# Side-chain replacements in a nanobody against a Bacillaceae general stress protein

The target was a general stress protein from Bacillaceae.

Target sequence: MKMESINELTSQEDWQNVWKRSMDSPILVYKHSTSCLISARAFKQLKTFQKSGEDEIDCYMVKVIENRRVSNEIAKDTNISHKSPQILLIDKQQVVWNTSHWKITEKRIRKEVR

Starting nanobody, numbered sequentially along the chain: QVQLVETGGGLVQPGGSLKLSCAASGSVSSLVYMGWYRQAPGKQRELVATMYGDEPRGSEDSVKGRFTISRDNAKNTVYLQMNSLKPEDTAVYYCNARKSFSRSGDYWGQGTQVTVSS

The two are predicted to dock like this:
């Protein structure tokens, strides 16, 4: 079974390491709200995108309520206003695309990464 | 493969101007962006400006300040016009292009030296 996992960011150090690694390769960062039906749909879309494995990009997530400090630091470092759910495509510490809510779909993610 | 060739670097006095060029060749039909980074001795490489389609992005100097990025799509070339140059702008300026945001889609030029001194 070929399975790519979505690594969860649970500390500010986790985020800083990933932010630095974006200088070497692009990353997807997903902000998730566990109490939101829109987030449940969005997360399924991200998992479906990741499951294909064809687009070789590292994916990370943060639970915005449980790890609010991490979520706030992401907004600060990227200068992208917080939304939930939200997905950010980051290359070399620059957000090259982001979207939120109902616009988070496997199709849009794949289009932006390819 | 994509090849990137920078030109236009050199020595200039403070307050002067330079225009850098970066020409892309090879498999260029699918480039997502082209742009400029710089690296001064002992410092990390940093963003100067990129052109995402027709949207310029970059440092404060490149968006509201002294530097302007432009693009000639017919020539697959991006330019960096640098005005009011200061000694702290001294660095190697690197062209960067990306075909996709997969791990293997990134290309860099050899760099061109810009030196600002009296």
């Amino acid at each position: 079974m070929k399975m790519e996992s979505i690594n969860e960011l649970t500390s500010q150090e986790d985020w800083q390491n990933v932010w630095k690694r974006s200088m070497d390769s692009p990353i997807l960062v997903y902000k998730h709200s566990t109490s939101c039906l829109i987030s449940a749909r969005a997360f399924k879309q991200l998992k479906t995108f990741q499951k294909s494995g064809e687009d070789e990009i590292d994916c990370y997530m943060v639970k915005v309520i449980e790890n609010r400090r991490v979520s706030n630091e992401i907004a600060k470092d990227t200068n992208i206003s917080h939304k939930s759910p939200q997905i950010l495509l980051i290359d070399k510490q620059q957000v090259v695309w982001n979207t939120s809510h109902w616009k988070i779909t496997e199709k849009r993610i794949r289009k932006e990464v390819r | 493969q994509v090849q990137l060739v920078e030109t236009g670097g050199g020595l200039v006095q403070p307050g002067g101007s330079l225009k850098l060029s970066c020409a892309a060749s090879g498999s260029v039909s699918s480039l997502v962006y082209m742009g400029w980074y710089r690296q001064a001795p002992g410092k990390q490489r940093e963003l100067v400006a990129t052109m995402y389609g027709d949207e310029p992005r970059g440092s404060e100097d490149s968006v509201k300040g002294r530097f302007t990025i432009s693009r000639d799509n017919a020539k697959n070339t991006v330019y960096l016009q640098m005005n009011s140059l200061k000694p702290e702008d001294t660095a190697v300026y690197y062209c960067n292009a990306r075909k996709s945001f997969s791990r293997s889609g990134d290309y860099w030029g050899q760099g061109t030296q810009v030196t600002v001194s009296s």

None of these binders was made or assayed; all structures and binding effects are predictions.

## Step 1. N96F and S102R

Together, N96F and S102R made predicted binding much weaker. In the nanobody's CDR3 loop, N96 had grazed target K92, and S102 had only brushed target P26, D55, E56 and V113. The variant had no reliable docked position, and neither replacement could be blamed individually.

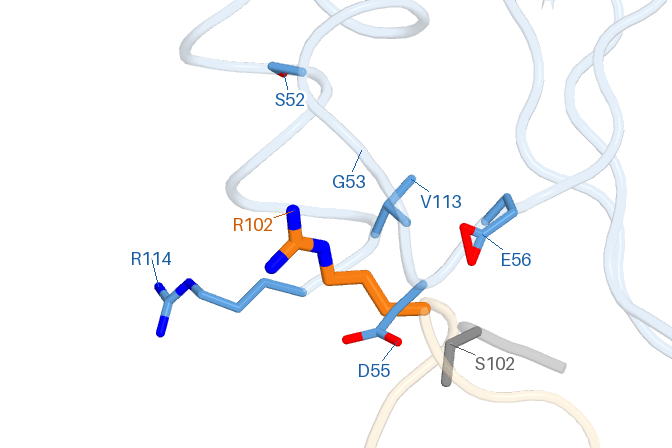
S102R near target D55, E56, V113 and R114, with the old side chain gray, the new one orange and target residues blue. Dashes in these pictures mark polar contacts in a single prediction; a bond that most other predictions lack is treated as absent in the text.

## Step 2. N96F

With N96F alone, the nanobody was predicted to bind far more loosely than its parent, still the starting design. No credible complex emerged. The small amide beside target K92 had become a bulky ring, which these surroundings apparently could not accommodate.

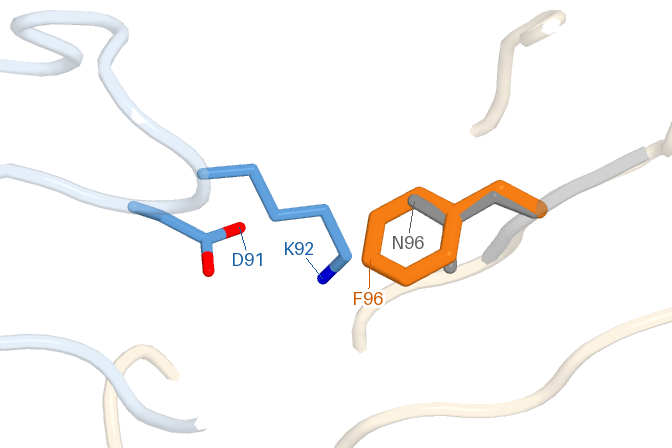
N96F laid onto the parent's pose, near target D91 and K92.

## Step 3. F101V

The forecast for F101V was a large loss in affinity. F101, in CDR3, had packed against target P26, L89, D91, V96 and V113 and made a backbone hydrogen bond to V113. Valine, which gave no dependable pose, was probably too short to span this largely hydrophobic patch.

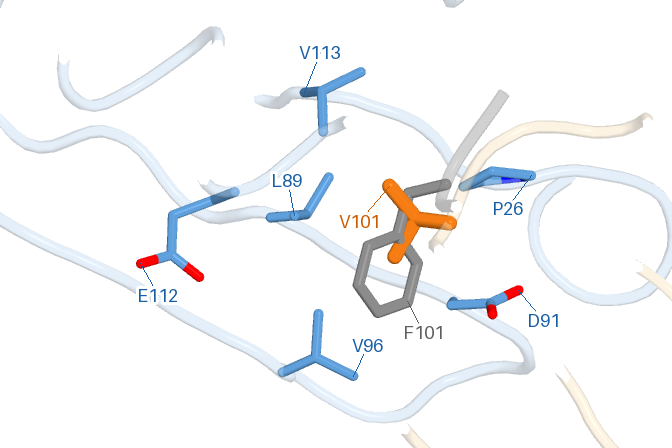
F101V among target P26, L89, D91, V96 and V113.

## Step 4. Y33G and S102R

Here Y33G and S102R were examined. Predicted binding was enhanced, and the variant became the parent. Glycine gave up the hydrogen bond from Y33, in CDR1, to target D91. The longer R102 packed on target V113 and hydrogen-bonded to the backbone of R114. Binder V32 also gained packing on target R114, and binder S104 a hydrogen bond to target E56. These gains may have outweighed the loss, although the credit could not be divided.

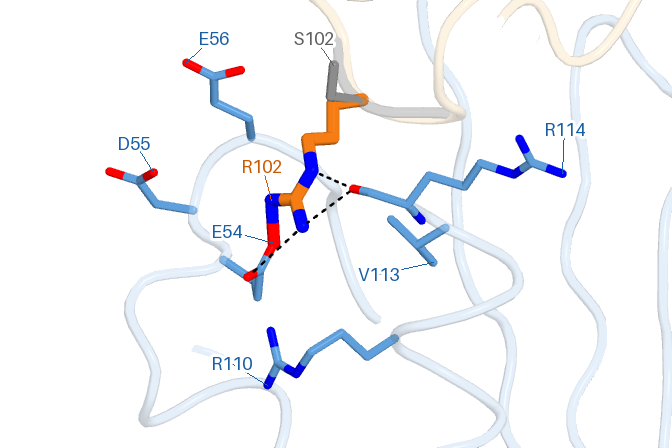
S102R near target D55, E56, V113 and R114.

## Step 5. F101I

F101I made modelled binding much weaker, leaving no trustworthy pose. Isoleucine is hydrophobic but, like valine, branches next to the backbone. The patch around target L89 and V96 seemed to require reach and shape as well as nonpolar character.

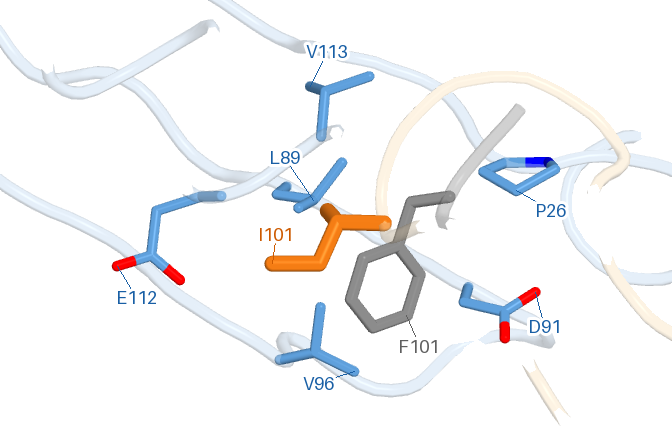
F101I laid onto the parent's pose, among target P26, L89, V96 and V113.

## Step 6. Y52F and F101M

The variant with Y52F and F101M was predicted to be about on par with the parent, which was retained. In CDR2, F52 packed on target V96 as tyrosine had. M101 kept target P26, L89 and V113 but lost D91, V96 and the backbone bond. Elsewhere, packing on target M23 and K92 increased while packing on R114 decreased. Long, flexible methionine apparently served as a passable substitute for the ring.

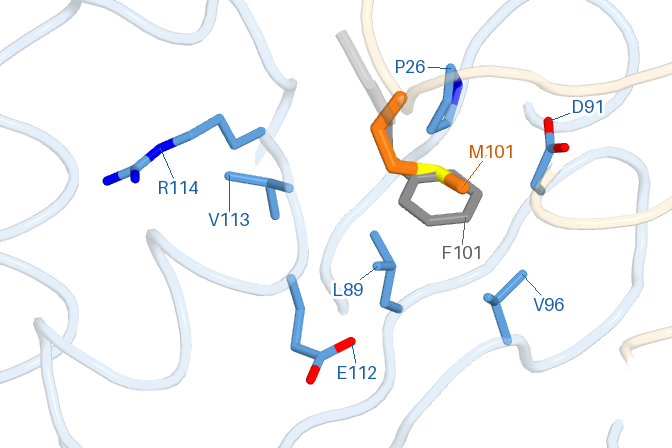
F101M among target P26, L89, V96 and V113.

## Step 7. D106Y

For D106Y, the prediction was a loss in affinity. D106, in CDR3, had formed a salt bridge with target K92, whereas neutral tyrosine made no lasting contact. Framework W108 also lost its packing on that lysine. A new bond from binder S30 to target R114 apparently could not compensate.

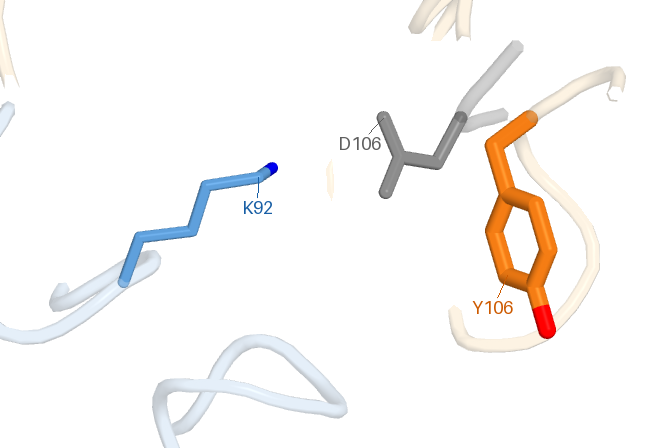
D106Y beside target K92.

## Step 8. R98E

R98E was examined next, and predicted binding was greatly diminished. R98, in CDR3, had packed on target P26 and formed a salt bridge with D91, despite the like charge of nearby K92. Glutamate gave no reliable complex, plausibly because it exchanged attraction to D91 for repulsion.

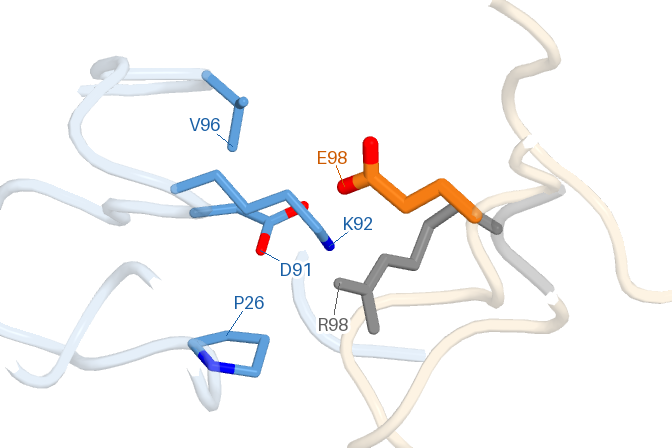
R98E laid onto the parent's pose, near target P26, D91 and K92.

## Step 9. R102H

R102H left predicted binding about the same and was not kept. Histidine abandoned arginine's contacts with target V113 and R114, instead packing on and hydrogen-bonding to E56, which lost its bond to binder S104. One set of contacts seemed to offset the other.

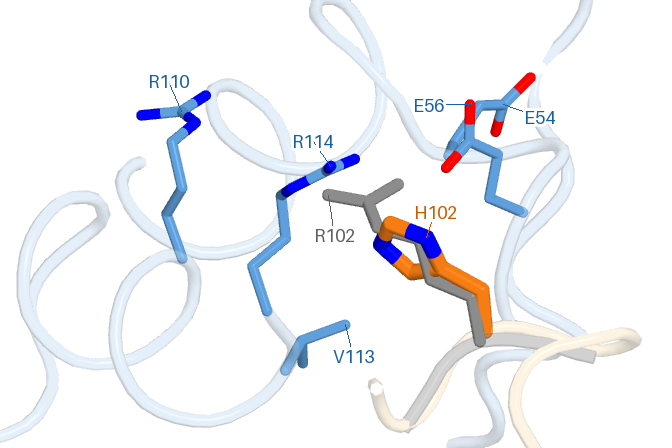
R102H near target E56, V113 and R114.

## Step 10. G33Y and F101R

With G33Y and F101R, binding was expected to be far looser than the parent's, and no convincing pose remained. Tyrosine returned where glycine had made no steady contact, while a charge replaced the ring lying on target L89 and V96. Burying that charge was a plausible cause, but it was not isolated here.

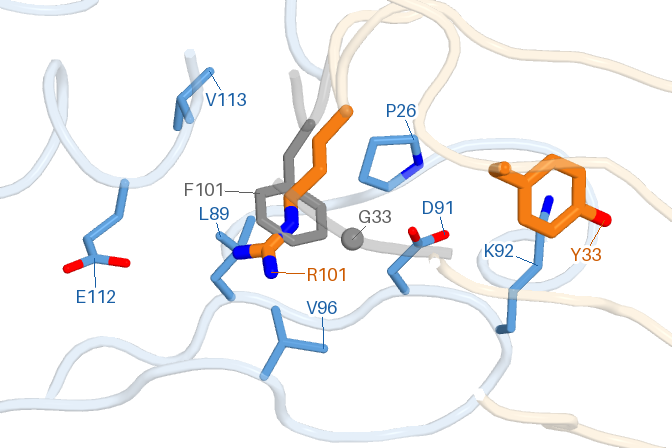
F101R and G33Y near target P26, L89, D91 and V96.

## Step 11. R98G and S100G

The reading on R98G with S100G was a large drop in predicted affinity, without a dependable pose. The pair removed the side chains that met target D91 and R114. Glycines may also have made CDR3 too flexible.

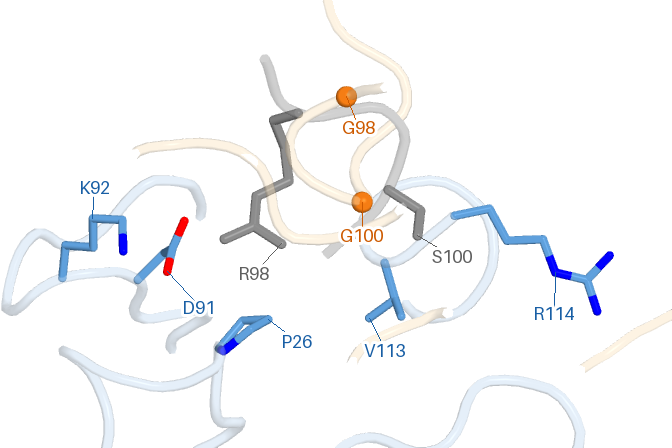
R98G and S100G near target P26, D91 and R114.

## Step 12. S100Q

When S100Q was examined, modelled binding was diminished. Glutamine packed on target R114 as serine had, but binder V32 lost that residue. Binder R102 let go of target V113 and R114 while gaining a salt bridge to D55. The larger side chain may have displaced its neighbours from the target's C-terminus.

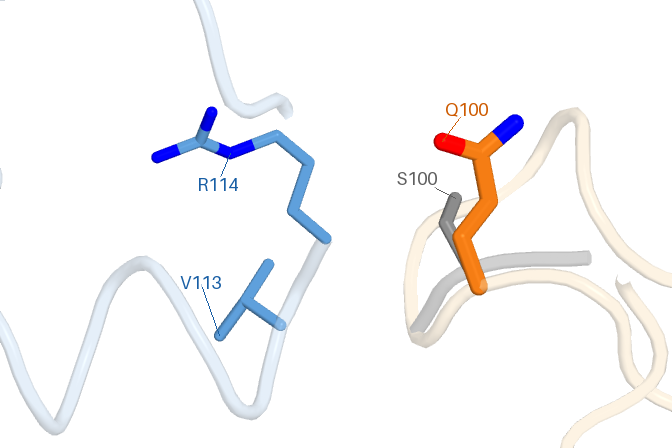
S100Q beside target V113 and R114.

## Step 13. N96F

In the parent carrying G33 and R102, N96F made predicted binding stronger and was adopted. The ring packed on target K92, whose long aliphatic stem suits an aromatic partner and which asparagine had only grazed. Framework Y37 and L47 also gained contacts with K92, while those around target V113 and R114 rearranged.

This variant differed from that of step 1 only by Y33G. Removing the tyrosine therefore appeared to permit F96, perhaps by freeing space.

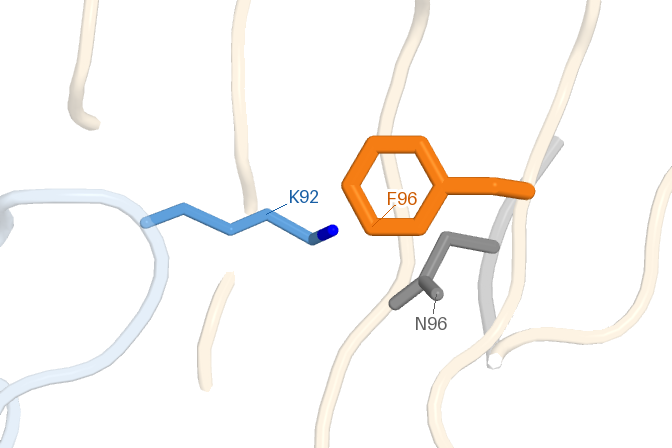
N96F beside target K92.

## Step 14. F101R

With F101R alone, the nanobody was predicted to bind far more loosely than the new parent. No credible pose survived the loss of the ring from target P26, L89, V96 and V113. Arginine had the length, but its charge presumably suited this patch poorly.

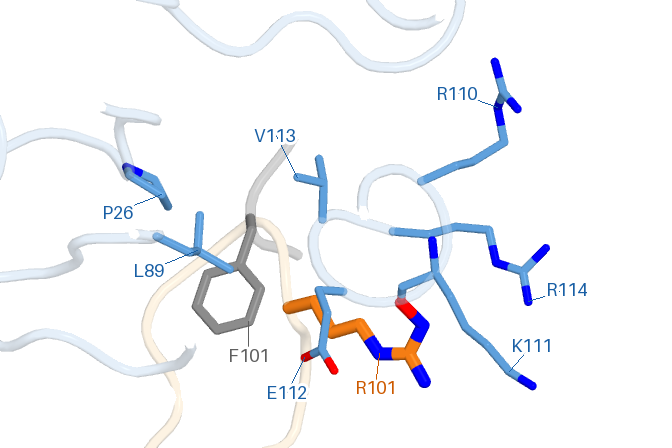
F101R near target P26, L89, V113 and R114.

## Step 15. F101Y and R102M

The forecast for F101Y with R102M was a large loss in affinity. Tyrosine preserved phenylalanine's packing partners, although its backbone bond moved from target R114 to V113. Methionine still packed on V113 and R114 but lacked the salt bridge to D55 and hydrogen bond to V113 that R102 made in this parent. Those losses, burial of the tyrosine hydroxyl, or both could have been responsible.

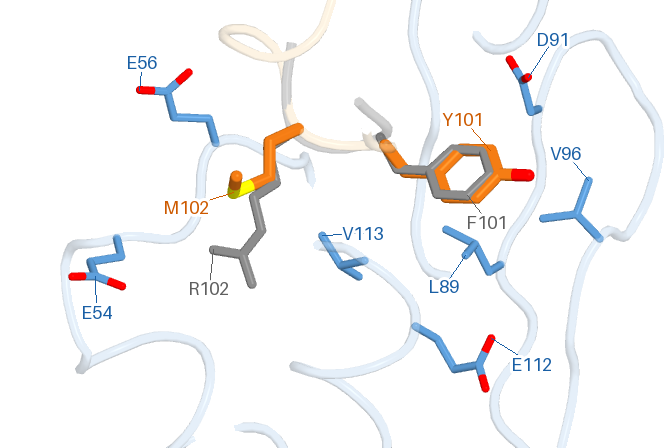
F101Y and R102M near target E56, L89, V96 and V113.

## Step 16. S100Y and R102D

Here S100Y and R102D were examined. Predicted binding was greatly diminished, with no reliable docking. A bulky ring replaced the serine bonded to the backbone of target R114, and a negative charge replaced the partner of target D55. Either might have been disruptive.

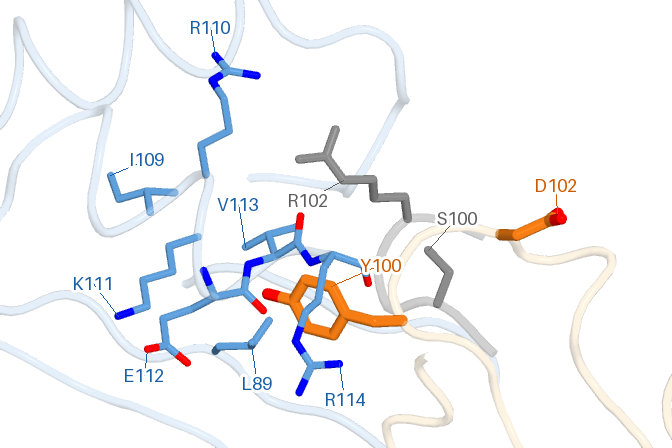
R102D and S100Y laid onto the parent's pose, near target R110, V113 and R114.

## Step 17. K99P

K99P made predicted binding stronger and was retained. Neither residue at this CDR3 position held a steady target contact, so direct interactions did not explain the gain. Proline may have stiffened the loop in a favourable shape. Binder Y52 and R57 gained hydrogen bonds to the backbone of target D91 and V96, respectively, while binder Y37 lost its bond to target K92.

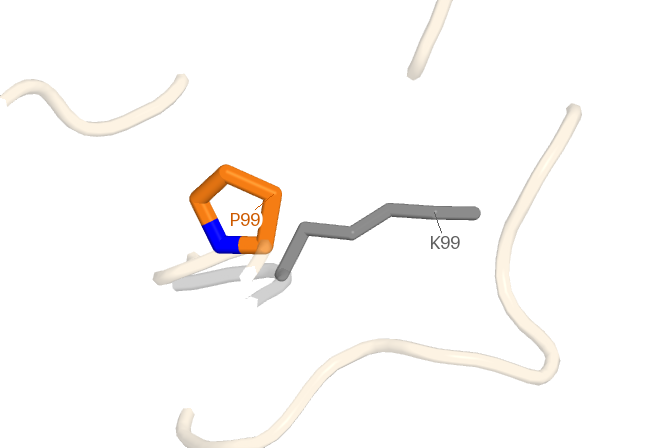
K99P, with no target residue close enough to be drawn.

## What the predictions favoured

The best design combined Y33G, N96F, K99P and S102R. It had a confidently modelled interface and was predicted to bind far better than the starting nanobody.

Final sequence: QVQLVETGGGLVQPGGSLKLSCAASGSVSSLVGMGWYRQAPGKQRELVATMYGDEPRGSEDSVKGRFTISRDNAKNTVYLQMNSLKPEDTAVYYCFARPSFRRSGDYWGQGTQVTVSS

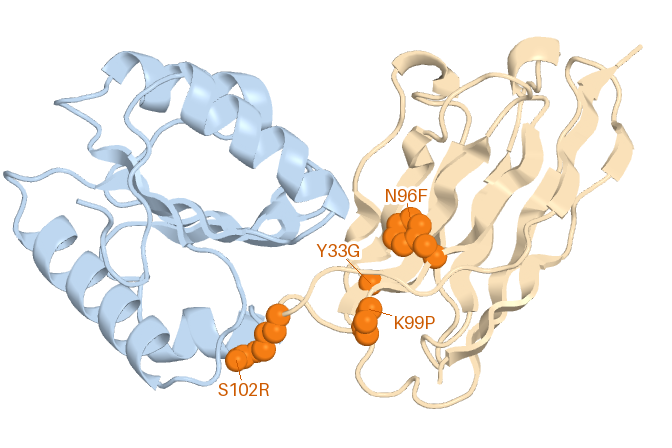
The final complex, with the target pale blue, the binder pale orange and side chains differing from the start as orange spheres.

The predictions favoured phenylalanine at binder position 101, covering target P26, L89, V96 and V113, with methionine tolerated alongside Y52F. They also favoured complementary charges: binder R98 against target D91, and binder D106 against target K92. An aromatic at binder position 96 added packing on K92, but only with glycine in place of Y33.

Near the target's C-terminus, the models preferred a small serine at binder position 100 and a hydrogen-bonding side chain at 102, either arginine or, in an earlier parent, histidine. Proline suited position 99, while CDR2 residues Y52 and R57 hydrogen-bonded to the target's backbone.

The changes to avoid, on these predictions, were short branched or charged residues at 101, added bulk at 100, loss of the charges at 98 and 106, and F96 together with Y33.